Researcher: The binder covers a surface of a YdbC family protein from Bacillota that takes in strands, loops and a helical face.

The target sequence is: MPHTEKQNNDFKFEIVEKIGVLSTDGKGWRKEINLISFNGKTPLIDIRTWSPENRLGKGVTLNETAFNNLIQIIKNKY

The starting nanobody, numbered sequentially along its chain, is: EVQLVESGGGVVQPGGSLRLSCAASGSISGILFMAWYRQAPGKQRELVALITSSGKTLSADSVKGRFTISRVNAKDTVYLQMNSLRPEDTALYYCYMFRFAGDKLRGYWGQGTLVTVSS

Folding the sequences together gives this model.
């Protein structure tokens, strides 16, 4: 018997602000940076892929601390 | 430094209305959104509504149709019109601003204004 709760189909997201397209591959998949609210929660910086049909792909969200650390790490190293 | 000052909280009966306001001070640029959060006793702080620099709004499902966020374009002042208030809306309400301060993301919190909905 699985330990997990039944997954709810009410997953939702709202792109609060479109920030930019980082890359597009030869099949039309886009890697984008946006400000996204997942399930009504505080919007976060979101870096992920989107299909040509605008379906949500794999990615990562960055809270304020993580985003600022990303910037600082890059600036300090180079 | 950005300072946020909330006002408009108080005691109101169920079914009543309140209008919260939040004035931001300082020289402010790079705003991504301003928002209202609330925290009831024993609960986590939650997003109530936000408004982006372009005027797009998003509200929590629990307040849709009852609460409206708006802003005054010239002065980074936001309002929360709260109608049809219920006892479960009782909470400390916080103004929040999320912005780029230079190349850093920064969040700023007000001190909060108390809303009590009771007979």
């Amino acid at each position: 018997m699985p330990h997990t709760e039944k997954q709810n189909n009410d997953f939702k997201f709202e792109i609060v602000e479109k920030i930019g397209v980082l890359s597009t591959d030869g099949k039309g998949w886009r890697k984008e940076i946006n400000l996204i609210s997942f399930n009504g929660k505080t919007p976060l910086i979101d870096i992920r892929t989107w299909s040509p049909e605008n379906r949500l792909g794999k990615g990562v969200t960055l809270n304020e601390t993580a985003f600022n650390n990303l910037i600082q790490i890059i600036k300090n190293k180079y | 430094e950005v300072q946020l000052v909330e006002s408009g909280g108080g005691v109101v009966q169920p079914g009543g209305s309140l209008r919260l306001s939040c004035a931001a001070s300082g020289s402010i640029s790079g705003i991504l959104f301003m928002a209202w959060y609330r925290q009831a006793p024993g609960k986590q702080r939650e997003l109530v509504a936000l408004i982006t620099s372009s005027g797009k709004t998003l509200s929590a499902d629990s307040v849709k149709g009852r609460f409206t966020i708006s802003r005054v374009n010239a002065k980074d002042t936001v309002y929360l019109q709260m109608n049809s208030l219920r006892p479960e809306d009782t909470a400390l309400y916080y103004c929040y601003m999320f912005r780029f301060a230079g190349d850093k993301l920064r969040g700023y919190w007000g001190q909060g204004t108390l809303v009590t909905v009771s007979s």

Modeller: All the structures and binding effects here come from computation, not laboratory measurement. Every swap is in the binder, and each variant is compared with the current lead, initially the starting design.

Researcher: What does L58I do? In CDR2, L58 rests against the target's E14.

Modeller: It is computed to be about neutral and is not kept. I58 still meets E14 and also reaches the target's V16, so either aliphatic shape seems to fit.

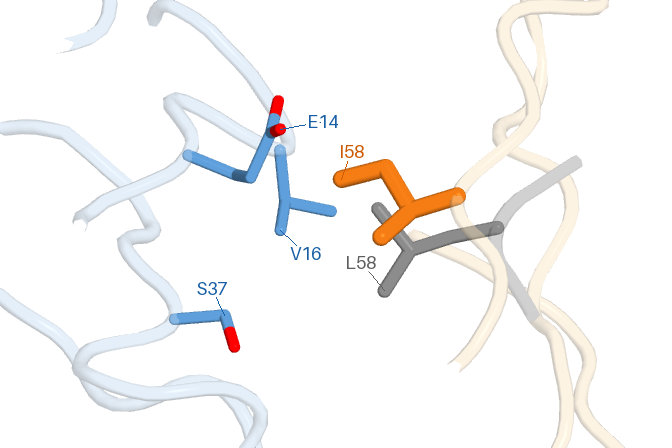
L58I beside target E14, V16 and S37, with the old side chain gray, the new one orange and target residues blue. In every panel, a dashed line is a polar contact in that particular model; the description keeps to bonds found in a majority of the models.

Researcher: And K56H/L105R? K56 in CDR2 lies along target E14, forms a salt bridge with it and hydrogen-bonds to the I15 backbone. L105 in CDR3 nestles against target I45 and F67, its backbone bonding to N68.

Modeller: The pair is computed to be strongly unfavorable, with no reliable pose. Histidine may give up the salt bridge, while arginine would bring charge to a hydrophobic patch, but their effects can't be separated.

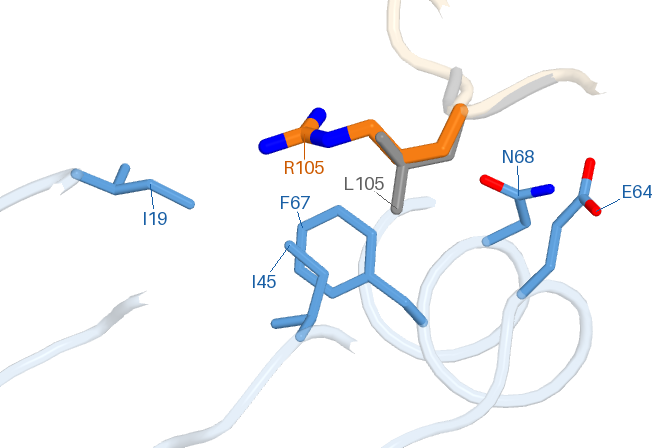
L105R with target I45, E64, F67 and N68.

Researcher: D103Y/L105H replaces that leucine along with CDR3's D103, which forms a salt bridge to target K75.

Modeller: This is computed to be very unfavorable, and the binder's placement is uncertain. Tyrosine cannot supply the negative charge, and histidine may be too polar for the leucine's site.

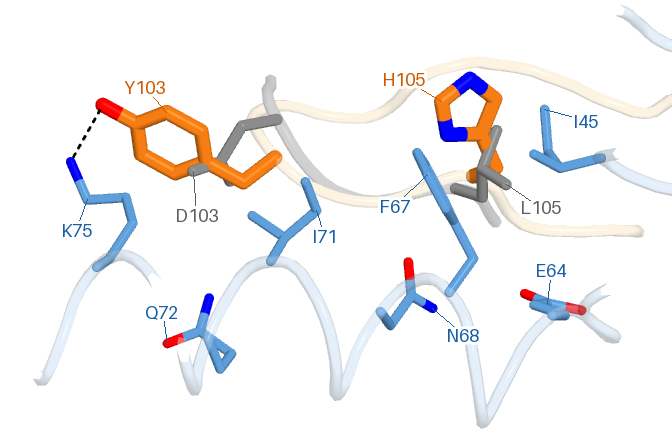
D103Y/L105H with target I45, F67, N68 and K75.

Researcher: How about F33V/K56Y/L105I? Besides K56 and L105, it changes CDR1's F33, which leans on target L35 and P43.

Modeller: Together they are computed to be unfavorable. No dependable pose emerges, though valine's shorter reach and the loss of lysine's charge are plausible costs.

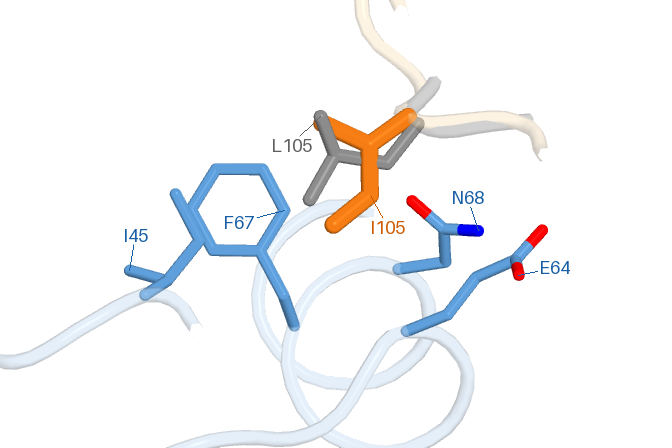
L105I with target I45, E64, F67 and N68.

Researcher: In T52H/K56R/G107Y, CDR2's T52 only grazes target V16 and E17, K56 pairs with E14, and the backbone of CDR3's G107 bonds to target E64.

Modeller: The set is computed to be highly unfavorable and gives no trustworthy pose. Arginine preserves the charge, but all three side chains grow, so crowding is a possibility.

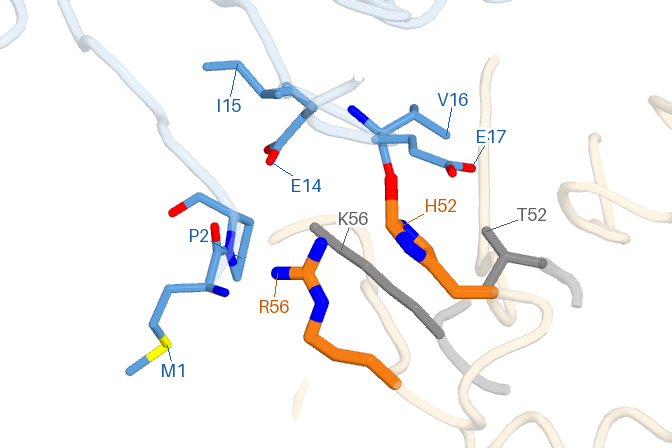
T52H/K56R with target E14, I15, V16 and E17.

Researcher: What about L50F/L105G? L50 in CDR2 sits against target P43, and L105 against I45 and F67.

Modeller: That combination is computed to be unfavorable by a wide margin, with the pose unresolved. Glycine leaves no side chain to cover the hydrophobic patch, and phenylalanine may be too bulky beside P43.

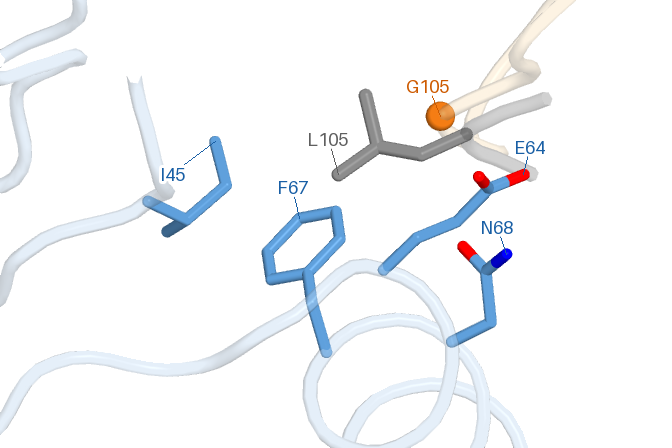
L105G with target I45, E64, F67 and N68.

Researcher: F100Y adds a hydroxyl to a CDR3 ring that contacts target F67. How does it fare?

Modeller: Essentially no change is computed, and the current lead stays. Y100 still meets F67, suggesting that the ring supplies the contact and the hydroxyl adds little.

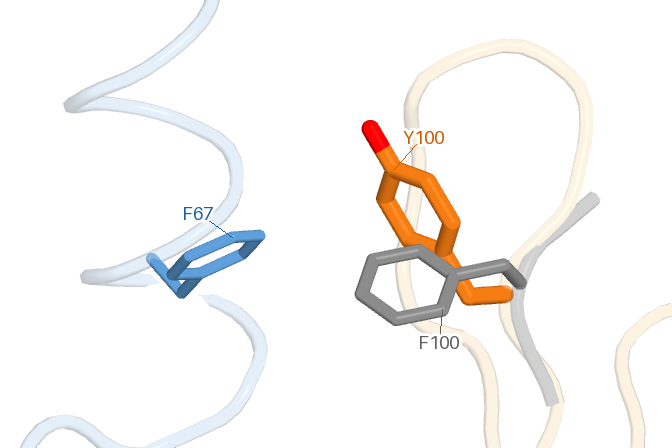
F100Y with target F67.

Researcher: Next is S54N/L58W/Y96A. CDR2's S54 brushes target E17, L58 contacts E14, and CDR3's Y96 just reaches E64.

Modeller: These swaps are computed to be unfavorable, and no firm pose results. Tryptophan may overfill a space that takes leucine or isoleucine, or losing Y96 may unsettle the binder's own loop.

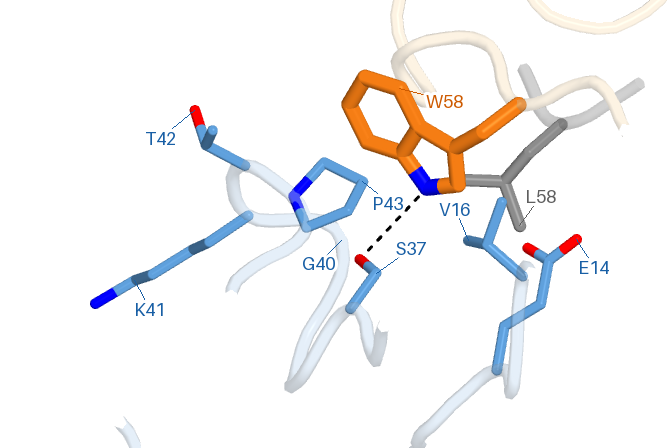
L58W with target E14, V16, S37 and the loop from G40 to P43.

Researcher: And L50H alone, at the leucine touching target P43?

Modeller: It is computed to be unfavorable. The pose is uncertain, but I infer that a polar ring is a poorer partner than leucine for proline's hydrocarbon surface.

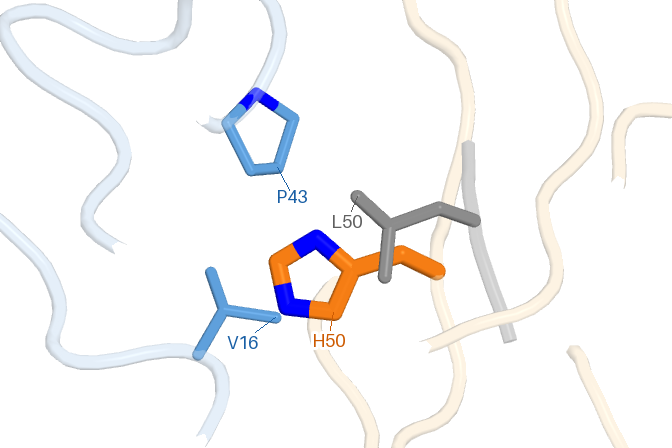
L50H with target V16 and P43.

Researcher: K104P changes a CDR3 lysine that skims target N68 and Q72. What happens?

Modeller: Proline here is computed to be unfavorable, leaving no convincing pose. So little contact is at stake that the cause may lie in the backbone, which proline constrains right beside the binder's L105.

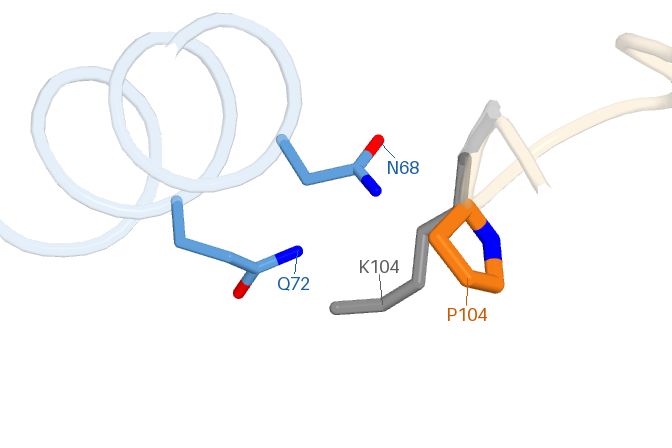
K104P with target N68 and Q72.

Researcher: Take F33Y/T52I/L105I. F33 lies on target L35 and P43, T52 is at the edge of V16 and E17, and L105 covers I45 and F67.

Modeller: The variant is computed to be unfavorable. Y33 keeps the ring's contacts, and I52 remains marginal. I105 holds target F67 and the N68 bond but trades I45 for E64, while the binder's K56 loses its salt bridge. Isoleucine's earlier branching may hinder it from reaching I45, though no swap is isolated.

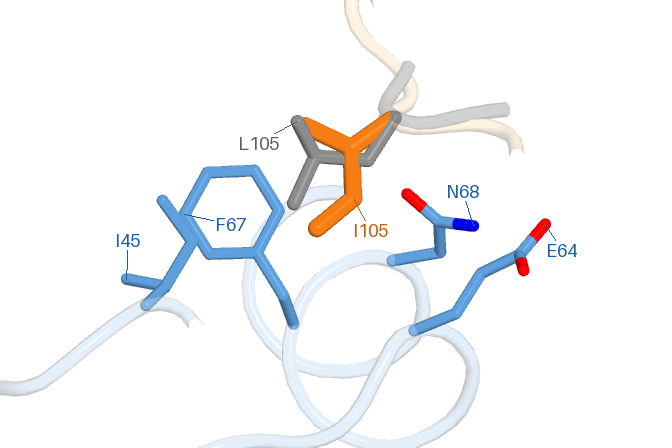
L105I with target I45, E64, F67 and N68.

Researcher: What does K104Y make of that lysine's faint contact with target N68 and Q72?

Modeller: This swap is computed to be favorable, and the variant becomes the current lead. Y104 lies against N68, I71 and Q72 on the target's helix, although the binder's Y37 loses its packing with target T42. A broad ring probably covers this helical surface better than a flexible, charged chain.

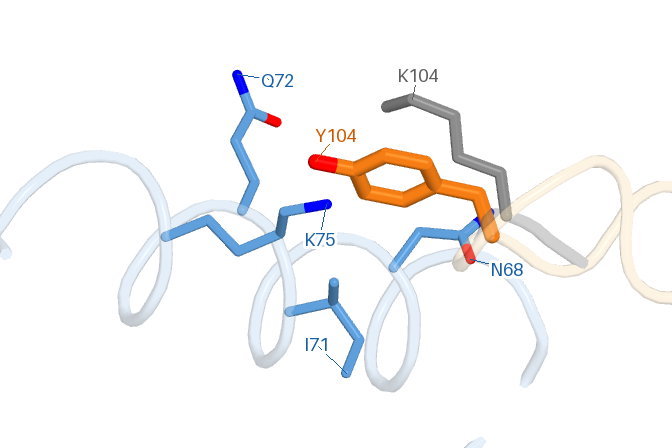
K104Y with target N68, I71, Q72 and K75.

Researcher: Then L58H/Y104M, where L58 touches target E14 and Y104 spans N68, I71 and Q72?

Modeller: Against the current lead, it is computed to be unfavorable. H58 hydrogen-bonds to E14 and touches target V16, but the binder's K56 loses its salt bridge, and M104 misses I71. Competition for E14 or thinner coverage of the helix could be responsible.

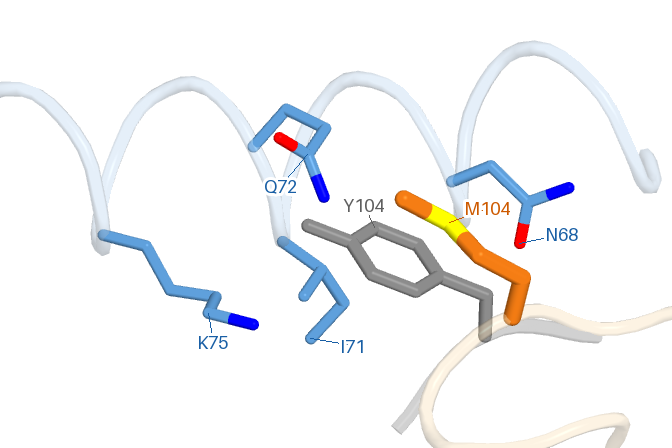
Y104M with target N68, I71, Q72 and K75.

Researcher: How does F33Y/T52S compare? F33 contacts target L35 and P43, and in the current lead T52 rests on V16.

Modeller: The pair is computed to be favorable and is carried forward. Y33 adds V16 to its contacts, and S52 stays against V16 while hydrogen-bonding to its backbone. The binder's S53 gains a bond to target E17, and K56 exchanges its I15 backbone bond for packing. Serine's small size may let CDR2 settle against the strand. F33Y also appeared in an unfavorable variant, so its own share is unclear.

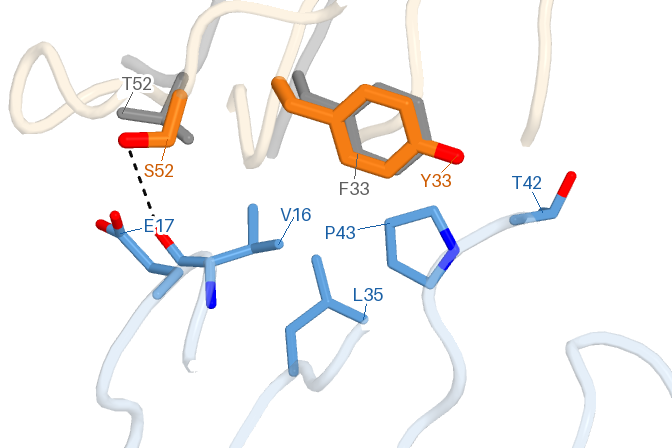
F33Y/T52S with target V16, E17, L35 and P43.

Researcher: S52R/R106N changes that serine, bonded to target V16, and a CDR3 arginine that hardly meets target E64.

Modeller: The result is computed to be unfavorable. R52 forms a salt bridge to target E14 and bonds to the I15 and V16 backbone, while N106 stays peripheral. However, the binder's S53 and S54 lose their bonds to E17, and K56 no longer lies against E14. The long arginine may make its contacts at its neighbours' expense.

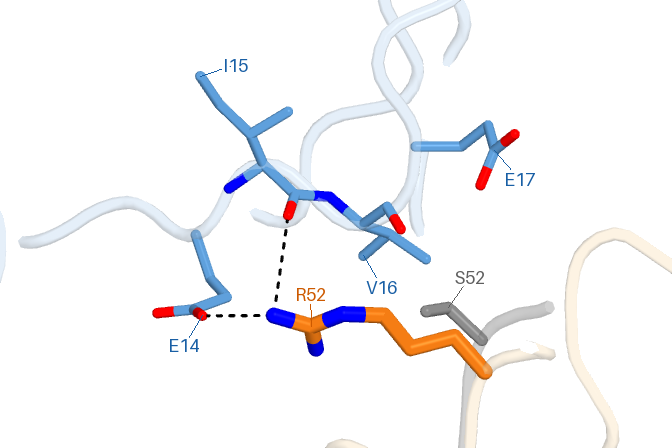
S52R with target E14, I15, V16 and E17.

Researcher: And S54R/L105K? S54 hydrogen-bonds to target E17, while L105 now touches I45, E64 and F67 and bonds to N68.

Modeller: These are computed to be sharply unfavorable. R54 makes a salt bridge with E17, but K105 finds no stable contact, and the binder's Y104 comes away from target N68 and I71. Lysine's charge probably suits the hydrophobic patch poorly, loosening this part of CDR3.

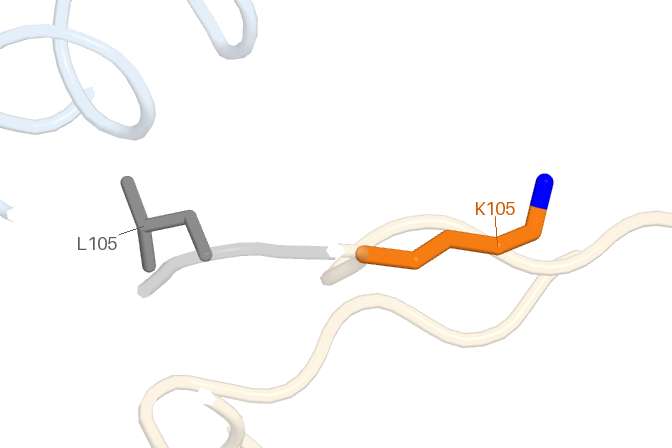
L105K, with the earlier binder laid onto the variant's pose.

Researcher: What about S53D/F98L/G107S? S53 in CDR2 bonds to target E17. In CDR3, F98 touches target L35 and E64, and G107 now scarcely reaches E64.

Modeller: The trio is computed to be favorable and gives the new current lead. S107 bonds to E64 through both backbone and side chain, while L98 keeps only L35. D53 bonds to E17 through its backbone, and the binder's S52 gains an E17 bond too. The smaller leucine may give serine room to engage E64, but the credit can't be divided.

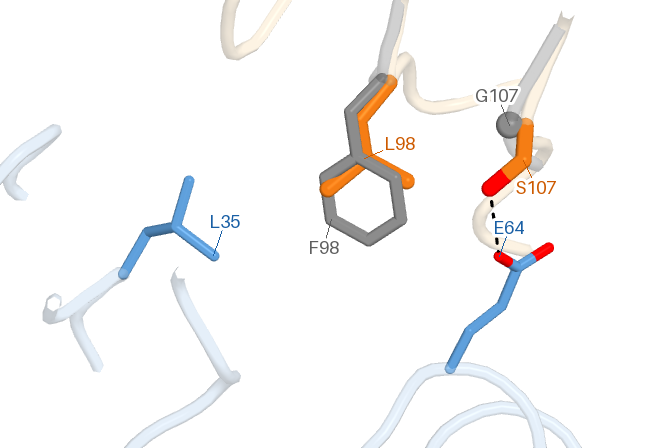
F98L/G107S with target L35 and E64.

Researcher: Consider Y33N/S54L/L105D. Y33 covers target V16, L35 and P43, S54 bonds to E17, and L105 sits among I45, E64 and F67.

Modeller: This is computed to be heavily unfavorable, with no credible pose. It removes a ring and a bonding hydroxyl, and would put a negative charge on hydrophobic surface near E64. Any of these could contribute.

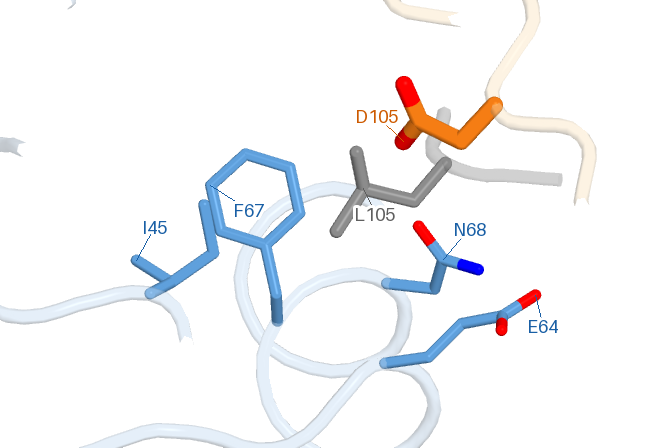
L105D laid onto the earlier design's pose, with target I45, E64, F67 and N68.

Researcher: Which design comes out best overall?

Modeller: The one carrying F33Y/T52S/S53D/F98L/K104Y/G107S. It is computed to be far more favorable than the start, and its interface is predicted with confidence.

Its sequence is: EVQLVESGGGVVQPGGSLRLSCAASGSISGILYMAWYRQAPGKQRELVALISDSGKTLSADSVKGRFTISRVNAKDTVYLQMNSLRPEDTALYYCYMLRFAGDYLRSYWGQGTLVTVSS

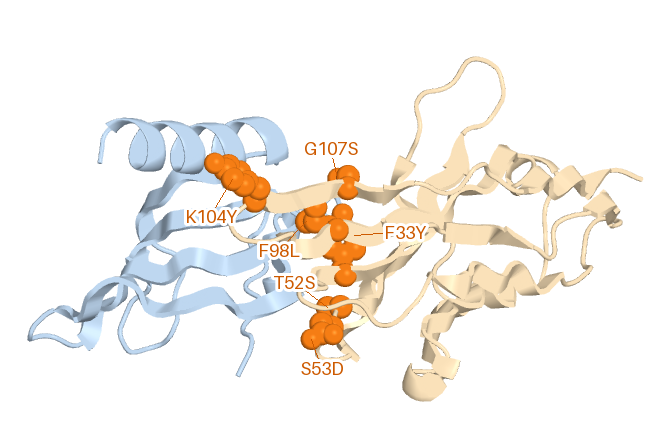
The final complex, with the target pale blue, the binder pale orange and side chains that differ from the start as orange spheres.

Researcher: So what does this target want from a binder?

Modeller: On the helical side, the predictions favor leucine at binder position 105, against target I45 and F67. Every variant replacing it fares worse, though always with other swaps present. They also favor aromatic rings at 100, where phenylalanine and tyrosine both serve, and at 104, where tyrosine covers target N68, I71 and Q72 and is the only gain traced to a single swap.

Across target V16, L35 and P43, the favored arrangement has a ring at binder position 33 and leucines at 50 and 98. Small polar residues at 52 to 54 bond to target V16 and E17, and serine at 107 bonds to E64. The best design also retains the binder's Y37 hydrogen bond to target T42 and the salt bridges from binder K56, D61 and D103 to target E14, K12 and K75, respectively.

The predictions argue against histidine at 50 and proline at 104 and, less directly, against bulk at 52 and charge or glycine at 105. They favor additions that preserve the neighbouring contacts over a new salt bridge gained as those contacts slip away.